# Mutating a minibinder at a charged surface of RghR

A surface crowded with charge poses an awkward problem for a binder: its side chains are already well solvated, and each one covered must be compensated for the water it loses. This site on the HTH-type transcriptional repressor RghR, from the Bacteroidota/Chlorobiota group, mixes arginines, lysine and glutamates with a short stretch of leucine and proline. A 94-residue minibinder meets it with its third and fourth helices.

Target sequence: MTKETFGEYIRRLREERNLPLRKVAAQLDVDTSTLSKVERGERPMSIDYLKPLSQILKIDYKELQVRFLADSINANYGKLEYLEDGLDEVINQIKKNKK

Starting binder: SADKELREVAKKIGEEAEKIFKESKDKEERSKKIKALKKELKKKLKKFKGKKLSREIKLEAQDLLDILEDGSSNEPESDEQIKDFIKEIARFLQ

The predicted pose of the binder on its target:
């Protein structure tokens, strides 16, 4: 199991692909300081970046979205006592809407 | 090795930046000293581009250089910007 944050995960993938921070930041239309802060976990990543980032890093978009979502939920709500119950309710609502 | 040399330079600059931030109470004095350290680090990073660095260190050095160049301004360094500078050096040293 990895203990990396989502930002650390993105940094690792970027570095493994030998992609400079500036190049990725430019493709996302953000400055390098902003992307660096995202990688350090000091700024939340905009959901608008998920699709372009999956293309830049050549990883599955679904995998990236799921990991981002899980990290975001844990970071914002991980200490809530009834988080699991709340997530079950969300899942139930999603299933009702699909039908 | 050139990797070790560059890391030692960055470490010394980071330690000096921390000392300045903790000990200097004058916002303008801190800003001037931090800008001088940023300029020194940029100069060293550019100098080491011509040396035989590992691919990992080359990428991280270029990333740090790009961050420092993008953040250049004539305005005084805020406390937040000084903390960011120290954190970027710490990230490079990891």
């Amino acid at each position: 199991m990895t203990k990396e944050t989502f930002g650390e995960y993105i940094r690792r993938l970027r570095e493994e692909r030998n992609l400079p921070l500036r190049k990725v930041a430019a493709q996302l239309d953000v400055d390098t300081s902003t992307l660096s802060k995202v990688e350090r976990g000091e700024r939340p990543m905009s959901i608008d970046y998920l699709k372009p980032l999956s293309q830049i890093l050549k990883i599955d978009y679904k995998e990236l979205q799921v990991r981002f979502l899980a990290d975001s939920i844990n970071a914002n709500y991980g200490k809530l006592e009834y988080l699991e119950d709340g997530l079950d309710e969300v899942i139930n609502q999603i299933k009702k809407n699909k039908k | 090795s050139a990797d070790k040399e560059l890391r030692e330079v960055a470490k010394k600059i980071g330690e000096e930046a921390e000392k300045i931030f903790k000990e200097s109470k004058d916002k303008e004095e801190r800003s001037k000293k931090i800008k001088a350290l940023k300029k020194e680090l940029k100069k060293k990073l550019k100098k080491f581009k011509g040396k035989k660095l590992s691919r990992e260190i080359k990428l991280e050095a270029q990333d740090l250089l790009d961050i420092l160049e993008d953040g250049s301004s004539n305005e005084p360094e805020s406390d937040e910007q000084i903390k960011d500078f120290i954190k970027e050096i710490a990230r490079f040293l990891q």

All structures and binding outcomes here are computational estimates, and none has been measured. Each step mutates the current lead, the best design so far, and is judged against it.

## Step 1: aspartate 70 to glutamate

Binder Asp70, on helix 3, forms a salt bridge with target Arg22 and a hydrogen bond to Thr32. Lengthening it to glutamate is strongly disfavored by the calculation. The variant cannot be placed reliably, but since the charge is unchanged, reach is the likely problem.

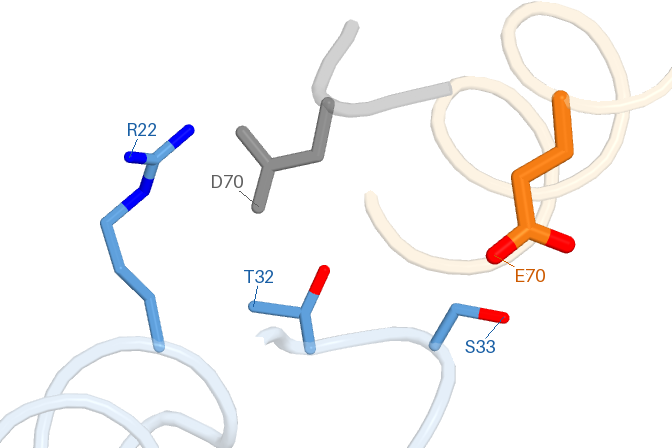
Aspartate 70 (gray) to glutamate (orange), overlaid on the earlier pose, with target Arg22, Thr32 and Ser33 in blue. Throughout, dashed lines are the polar contacts of just the one model drawn; the discussion ignores those that don't recur across predictions.

## Step 2: aspartate 84 to alanine

On helix 4, Asp84 pairs with target Lys37 and Arg40, close to the like charge of Glu42. Alanine comes out behind in the prediction, so the starting design stays. No dependable pose emerges; presumably the lost salt bridges outweigh any relief from repulsion.

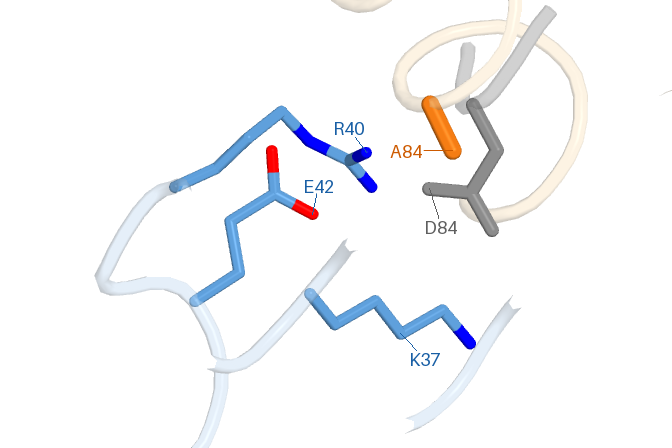
Aspartate 84 to alanine, with target Lys37, Arg40 and Glu42.

## Step 3: arginine 55 to lysine

Arg55, on helix 3, only grazes Asn18 in a target loop. Lysine here is expected to enhance affinity, and this variant becomes the current lead. Lys55 rests against Asn18, perhaps because its slimmer tip fits beside the loop more easily than a broad guanidinium group.

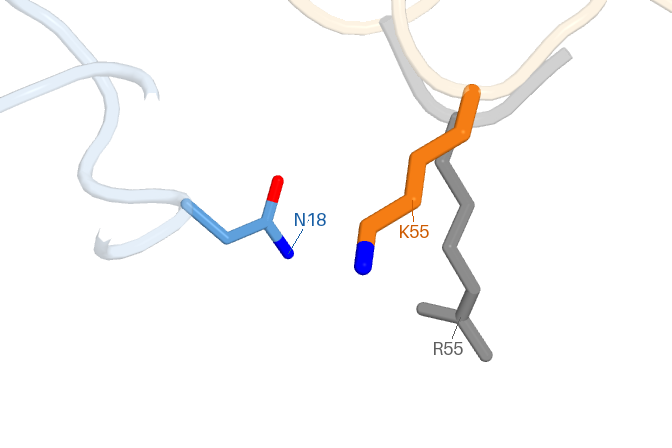
Arginine 55 to lysine, beside target Asn18.

## Step 4: aspartate 63 to asparagine, aspartate 84 to tyrosine

Asp63, on helix 3, forms a salt bridge with target Arg14 near Glu15, and lies against Leu21 while hydrogen bonding to its backbone. Asp84 pairs with target Lys37 and Arg40. The double mutant scores far below the current lead and has no trustworthy pose. Removing carboxylates from basic partners is a plausible cause, though the two effects cannot be separated.

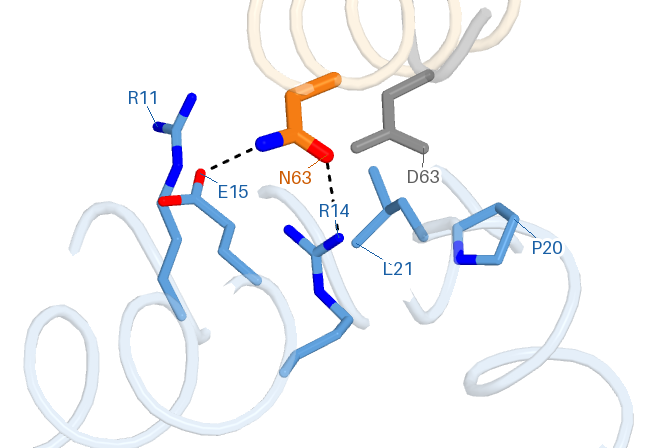
Aspartate 63 to asparagine, among target Arg11, Arg14, Glu15, Pro20 and Leu21.

## Step 5: aspartate 70 to glutamate, with Lys55 present

In the current lead, Asp70 hydrogen bonds to target Thr32 and sits near Asp31. Glutamate is again computed to be highly unfavorable, with no reliable placement. An extra methylene may spoil the hydrogen bond or bring the charge closer to Asp31.

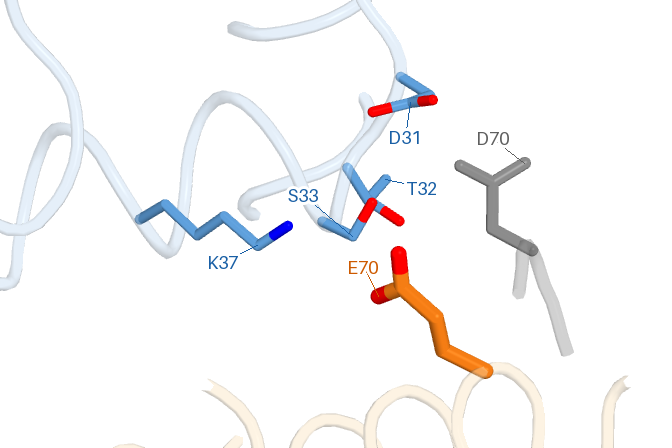
Aspartate 70 to glutamate, overlaid on the earlier pose near target Asp31, Thr32, Ser33 and Lys37.

## Step 6: aspartate 63 to glutamate

This mutation lengthens the binder side chain that links target Arg14 to the Leu21 backbone. It is expected to reduce affinity sharply, and the binding geometry is left uncertain. A backbone amide has little freedom to follow a displaced partner, which may be why charge alone is insufficient.

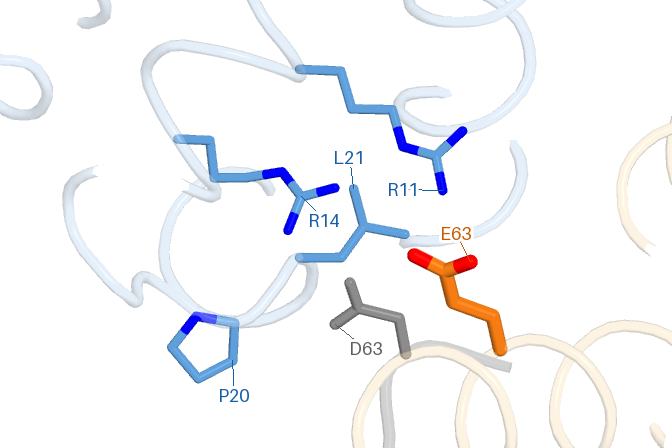
Aspartate 63 to glutamate, overlaid on the earlier pose with target Arg11, Arg14, Pro20 and Leu21.

## Step 7: leucine 59 to glutamine, lysine 87 to glutamine

Leu59, on helix 3, nestles against target Glu15, Asn18 and Pro20. Lys87, on helix 4, lies along target Arg40 despite their like charges and pairs with Glu42. The glutamines come out far behind in the prediction, without a credible pose. Lost nonpolar contact, a lost salt bridge or both could be responsible.

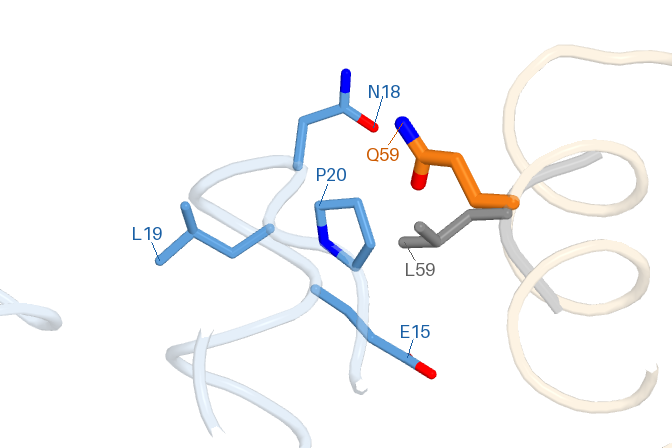
Leucine 59 to glutamine, overlaid on the earlier pose beside target Glu15, Asn18, Leu19 and Pro20.

## Step 8: lysine 87 to tryptophan

Here Lys87 changes alone, at its seat against target Arg40 and Glu42. The calculation strongly disfavors tryptophan and settles on no clear pose. An indole cannot replace the salt bridge to Glu42, and may be too bulky for a space that suits flexible lysine.

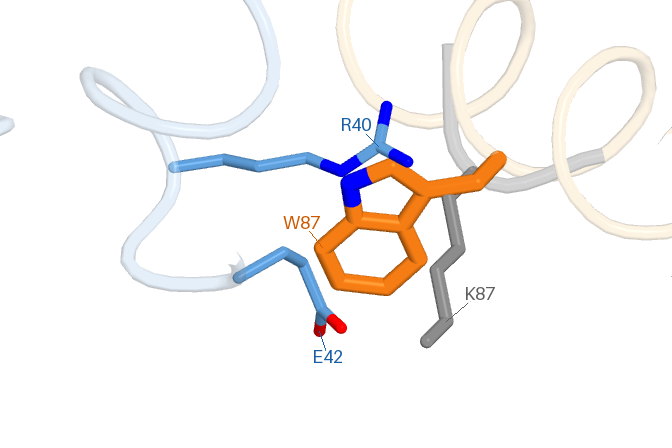
Lysine 87 to tryptophan, with target Arg40 and Glu42.

## Step 9: glutamate 56 to lysine, arginine 91 to serine

Glu56, on helix 3, has no consistent partner. Arg91, on helix 4, pairs with target Glu39 but leans on Arg11, with Arg14 and Arg40 also close. Together the mutations score above the current lead, and both are carried forward.

Ser91 hydrogen bonds to target Arg11 and touches Arg40. Lys56 just brushes target Glu15, against which binder Glu60 now also rests. Withdrawing a positive charge from an arginine cluster is an appealing explanation, but neither mutation is tested alone.

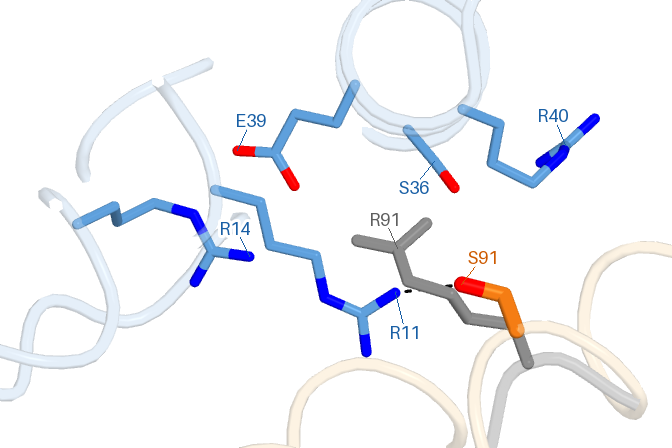
Arginine 91 to serine, among target Arg11, Arg14, Ser36, Glu39 and Arg40.

## Step 10: leucine 59 to serine

Leu59 still covers target Glu15, Asn18 and Pro20. Shrinking it to serine is computed to be very unfavorable. Ser59 makes no lasting contact, binder Lys55 leaves Asn18, and binder Glu60 loses both Glu15 and a salt bridge to target Arg11. The leucine therefore seems to help seat this whole stretch of helix.

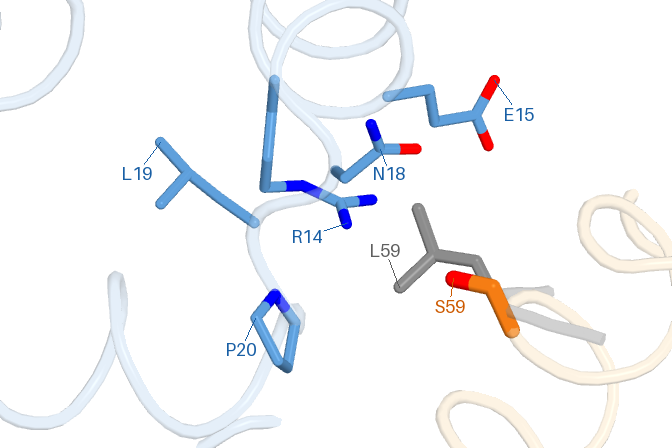
Leucine 59 to serine, facing target Arg14, Glu15, Asn18, Leu19 and Pro20.

## Step 11: glutamate 60 to arginine

Glu60, on helix 3, has mixed company: it pairs with target Arg11 but presses against negatively charged Glu15. Reversing its charge comes out ahead in the prediction, and Arg60 joins the current lead. The arginine forms a salt bridge with Glu15 while accepting Arg11 as a like-charged neighbor. The trade may pay because Glu15 also lies near binder Asp63, so a cation eases an acidic cluster.

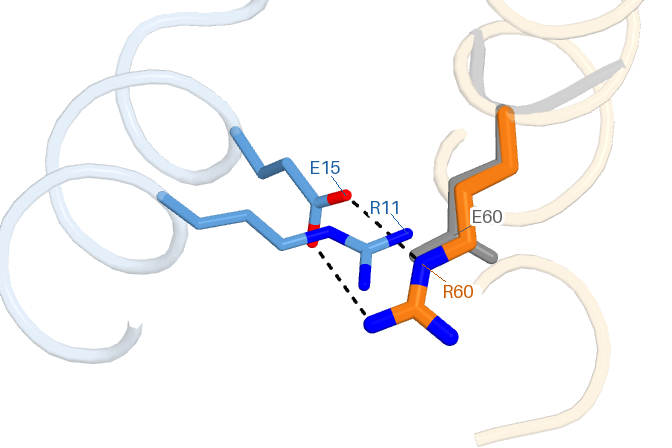
Glutamate 60 to arginine, with target Arg11 and Glu15.

## Step 12: lysine 55 to serine, aspartate 84 to isoleucine

Lys55 lies against target Asn18, and Asp84 bridges target Lys37 and Arg40. Replacing both is expected to reduce affinity greatly. Ser55 loses steady contact, while Ile84 touches Lys37 without any charge pairing. Either loss could matter, although the alanine result already suggests that position 84 needs its carboxylate.

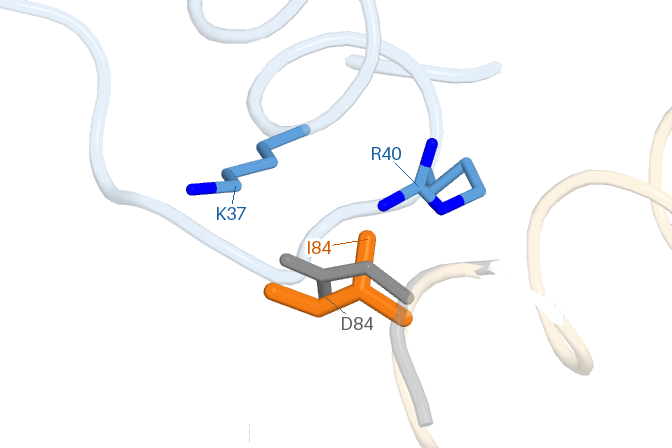
Aspartate 84 to isoleucine, beside target Lys37 and Arg40.

## Step 13: leucine 59 to tyrosine

In the current lead, Leu59 contacts target Glu15, Asn18, Leu19 and Pro20. The tyrosine variant scores far below it. Of those partners the ring keeps only Asn18; elsewhere, binder Asp70 approaches target Asp31 and binder Glu88 settles against target Arg40. Taken with serine and glutamine, this suggests that the loop prefers a medium-sized aliphatic side chain.

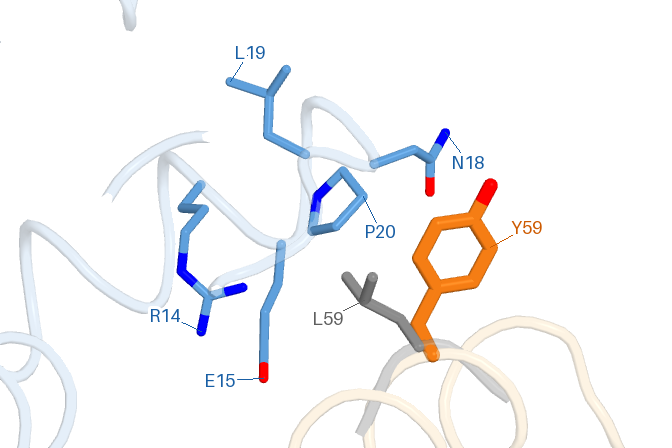
Leucine 59 to tyrosine, with target Arg14, Glu15, Asn18, Leu19 and Pro20.

## Step 14: lysine 56 to isoleucine, glutamate 88 to lysine

Lys56 skims target Glu15, while Glu88, on helix 4, hydrogen bonds to target Ser36 and pairs with Arg40. The combination is disfavored by the calculation. Ile56 makes fuller contact with Glu15, but Lys88 scarcely reaches Arg40, and binder Lys87 parts from target Glu42. On helix 3, Ile67 shifts from target Leu21 to Thr32, and Asp70 gains a hydrogen bond to Ser33. Repulsion between Lys88 and Arg40 could drive this rearrangement, though Ile56 may contribute.

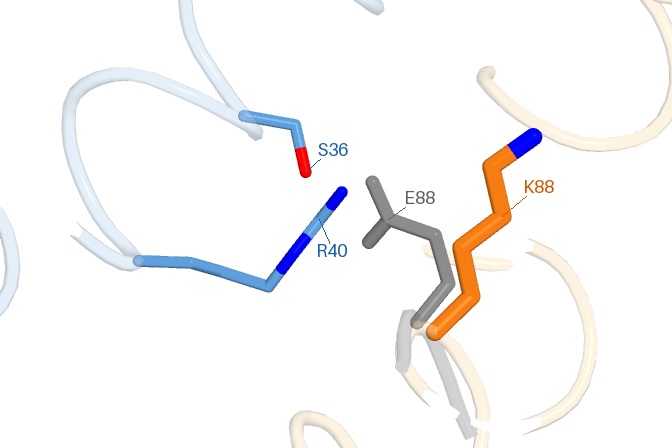
Glutamate 88 to lysine, near target Ser36 and Arg40.

## Step 15: aspartate 63 to tryptophan

Asp63 still holds target Arg14 and the Leu21 backbone. Tryptophan falls far behind in the prediction and yields no interpretable pose. It probably crowds the site as well as removing the charge and the hydrogen bond acceptor.

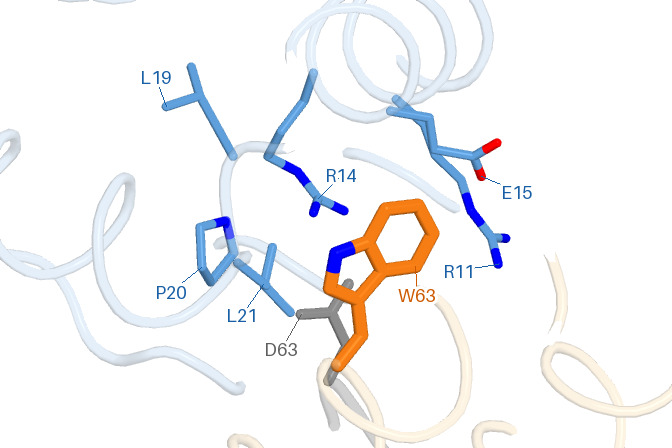
Aspartate 63 to tryptophan, among target Arg11, Arg14, Glu15, Leu19, Pro20 and Leu21.

## Step 16: aspartate 63 to glutamate, glutamate 88 to tyrosine

These mutations alter Asp63, the partner of target Arg14 and Leu21, and Glu88, the partner of target Ser36 and Arg40. The pair is computed to be strongly unfavorable. Glu63 bridges target Arg11 and Arg14 but loses the backbone hydrogen bond and lies near Glu15 and Glu39. Tyr88 merely rests on Arg40. Binder Ile67, Asp70 and Asp84 also give up their respective interactions with Leu21, Thr32 and Arg40. Since glutamate 63 fares badly alone, it likely explains part of the decline.

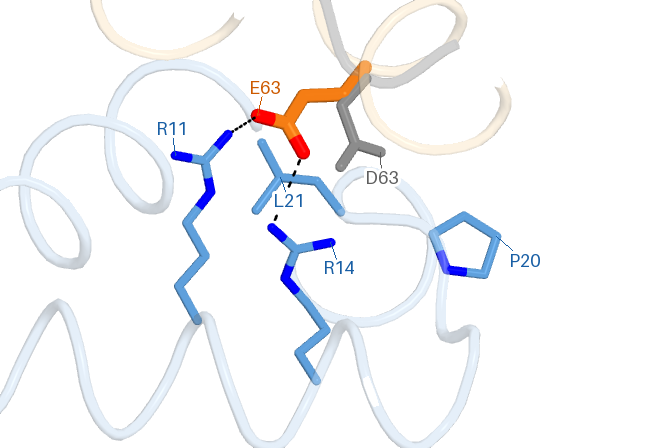
Aspartate 63 to glutamate, with target Arg11, Arg14, Pro20 and Leu21.

## The final design

The best design is the lead from step 11, combining arginine 55 to lysine, glutamate 56 to lysine, glutamate 60 to arginine and arginine 91 to serine. It scores far above the start, and its interface is predicted with confidence.

Final binder: SADKELREVAKKIGEEAEKIFKESKDKEERSKKIKALKKELKKKLKKFKGKKLSKKIKLRAQDLLDILEDGSSNEPESDEQIKDFIKEIASFLQ

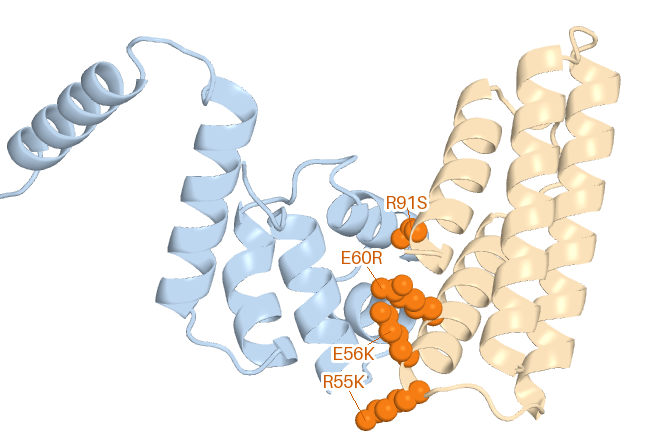
The final complex, with the target pale blue, the binder pale orange and side chains that differ from the start as orange spheres.

## What this target wants from a binder

On helix 3, the predictions favor leucine at 59 against the target's Asn18 to Pro20 loop, and short carboxylates at 63, for Arg14 and the Leu21 backbone, and at 70, for Thr32. They prefer lysine at 55 beside Asn18 and arginine at 60 opposite Glu15. Binder Asp66 and Ile67 contact target Arg22 and Leu21, but are never varied.

On helix 4, they favor matched charges: Asp84 facing target Lys37 and Arg40, Lys87 facing Glu42, and probably Glu88 facing Ser36 and Arg40. A small polar residue appears to suit position 91, though the evidence at 88 and 91 comes only from paired mutations.

The calculations argue against lengthening the aspartates at 63 and 70, stripping carboxylates from basic partners, making position 59 small or polar, and putting large aromatics at 59, 63 or 87. On this surface, side chain length and shape appear to matter alongside charge.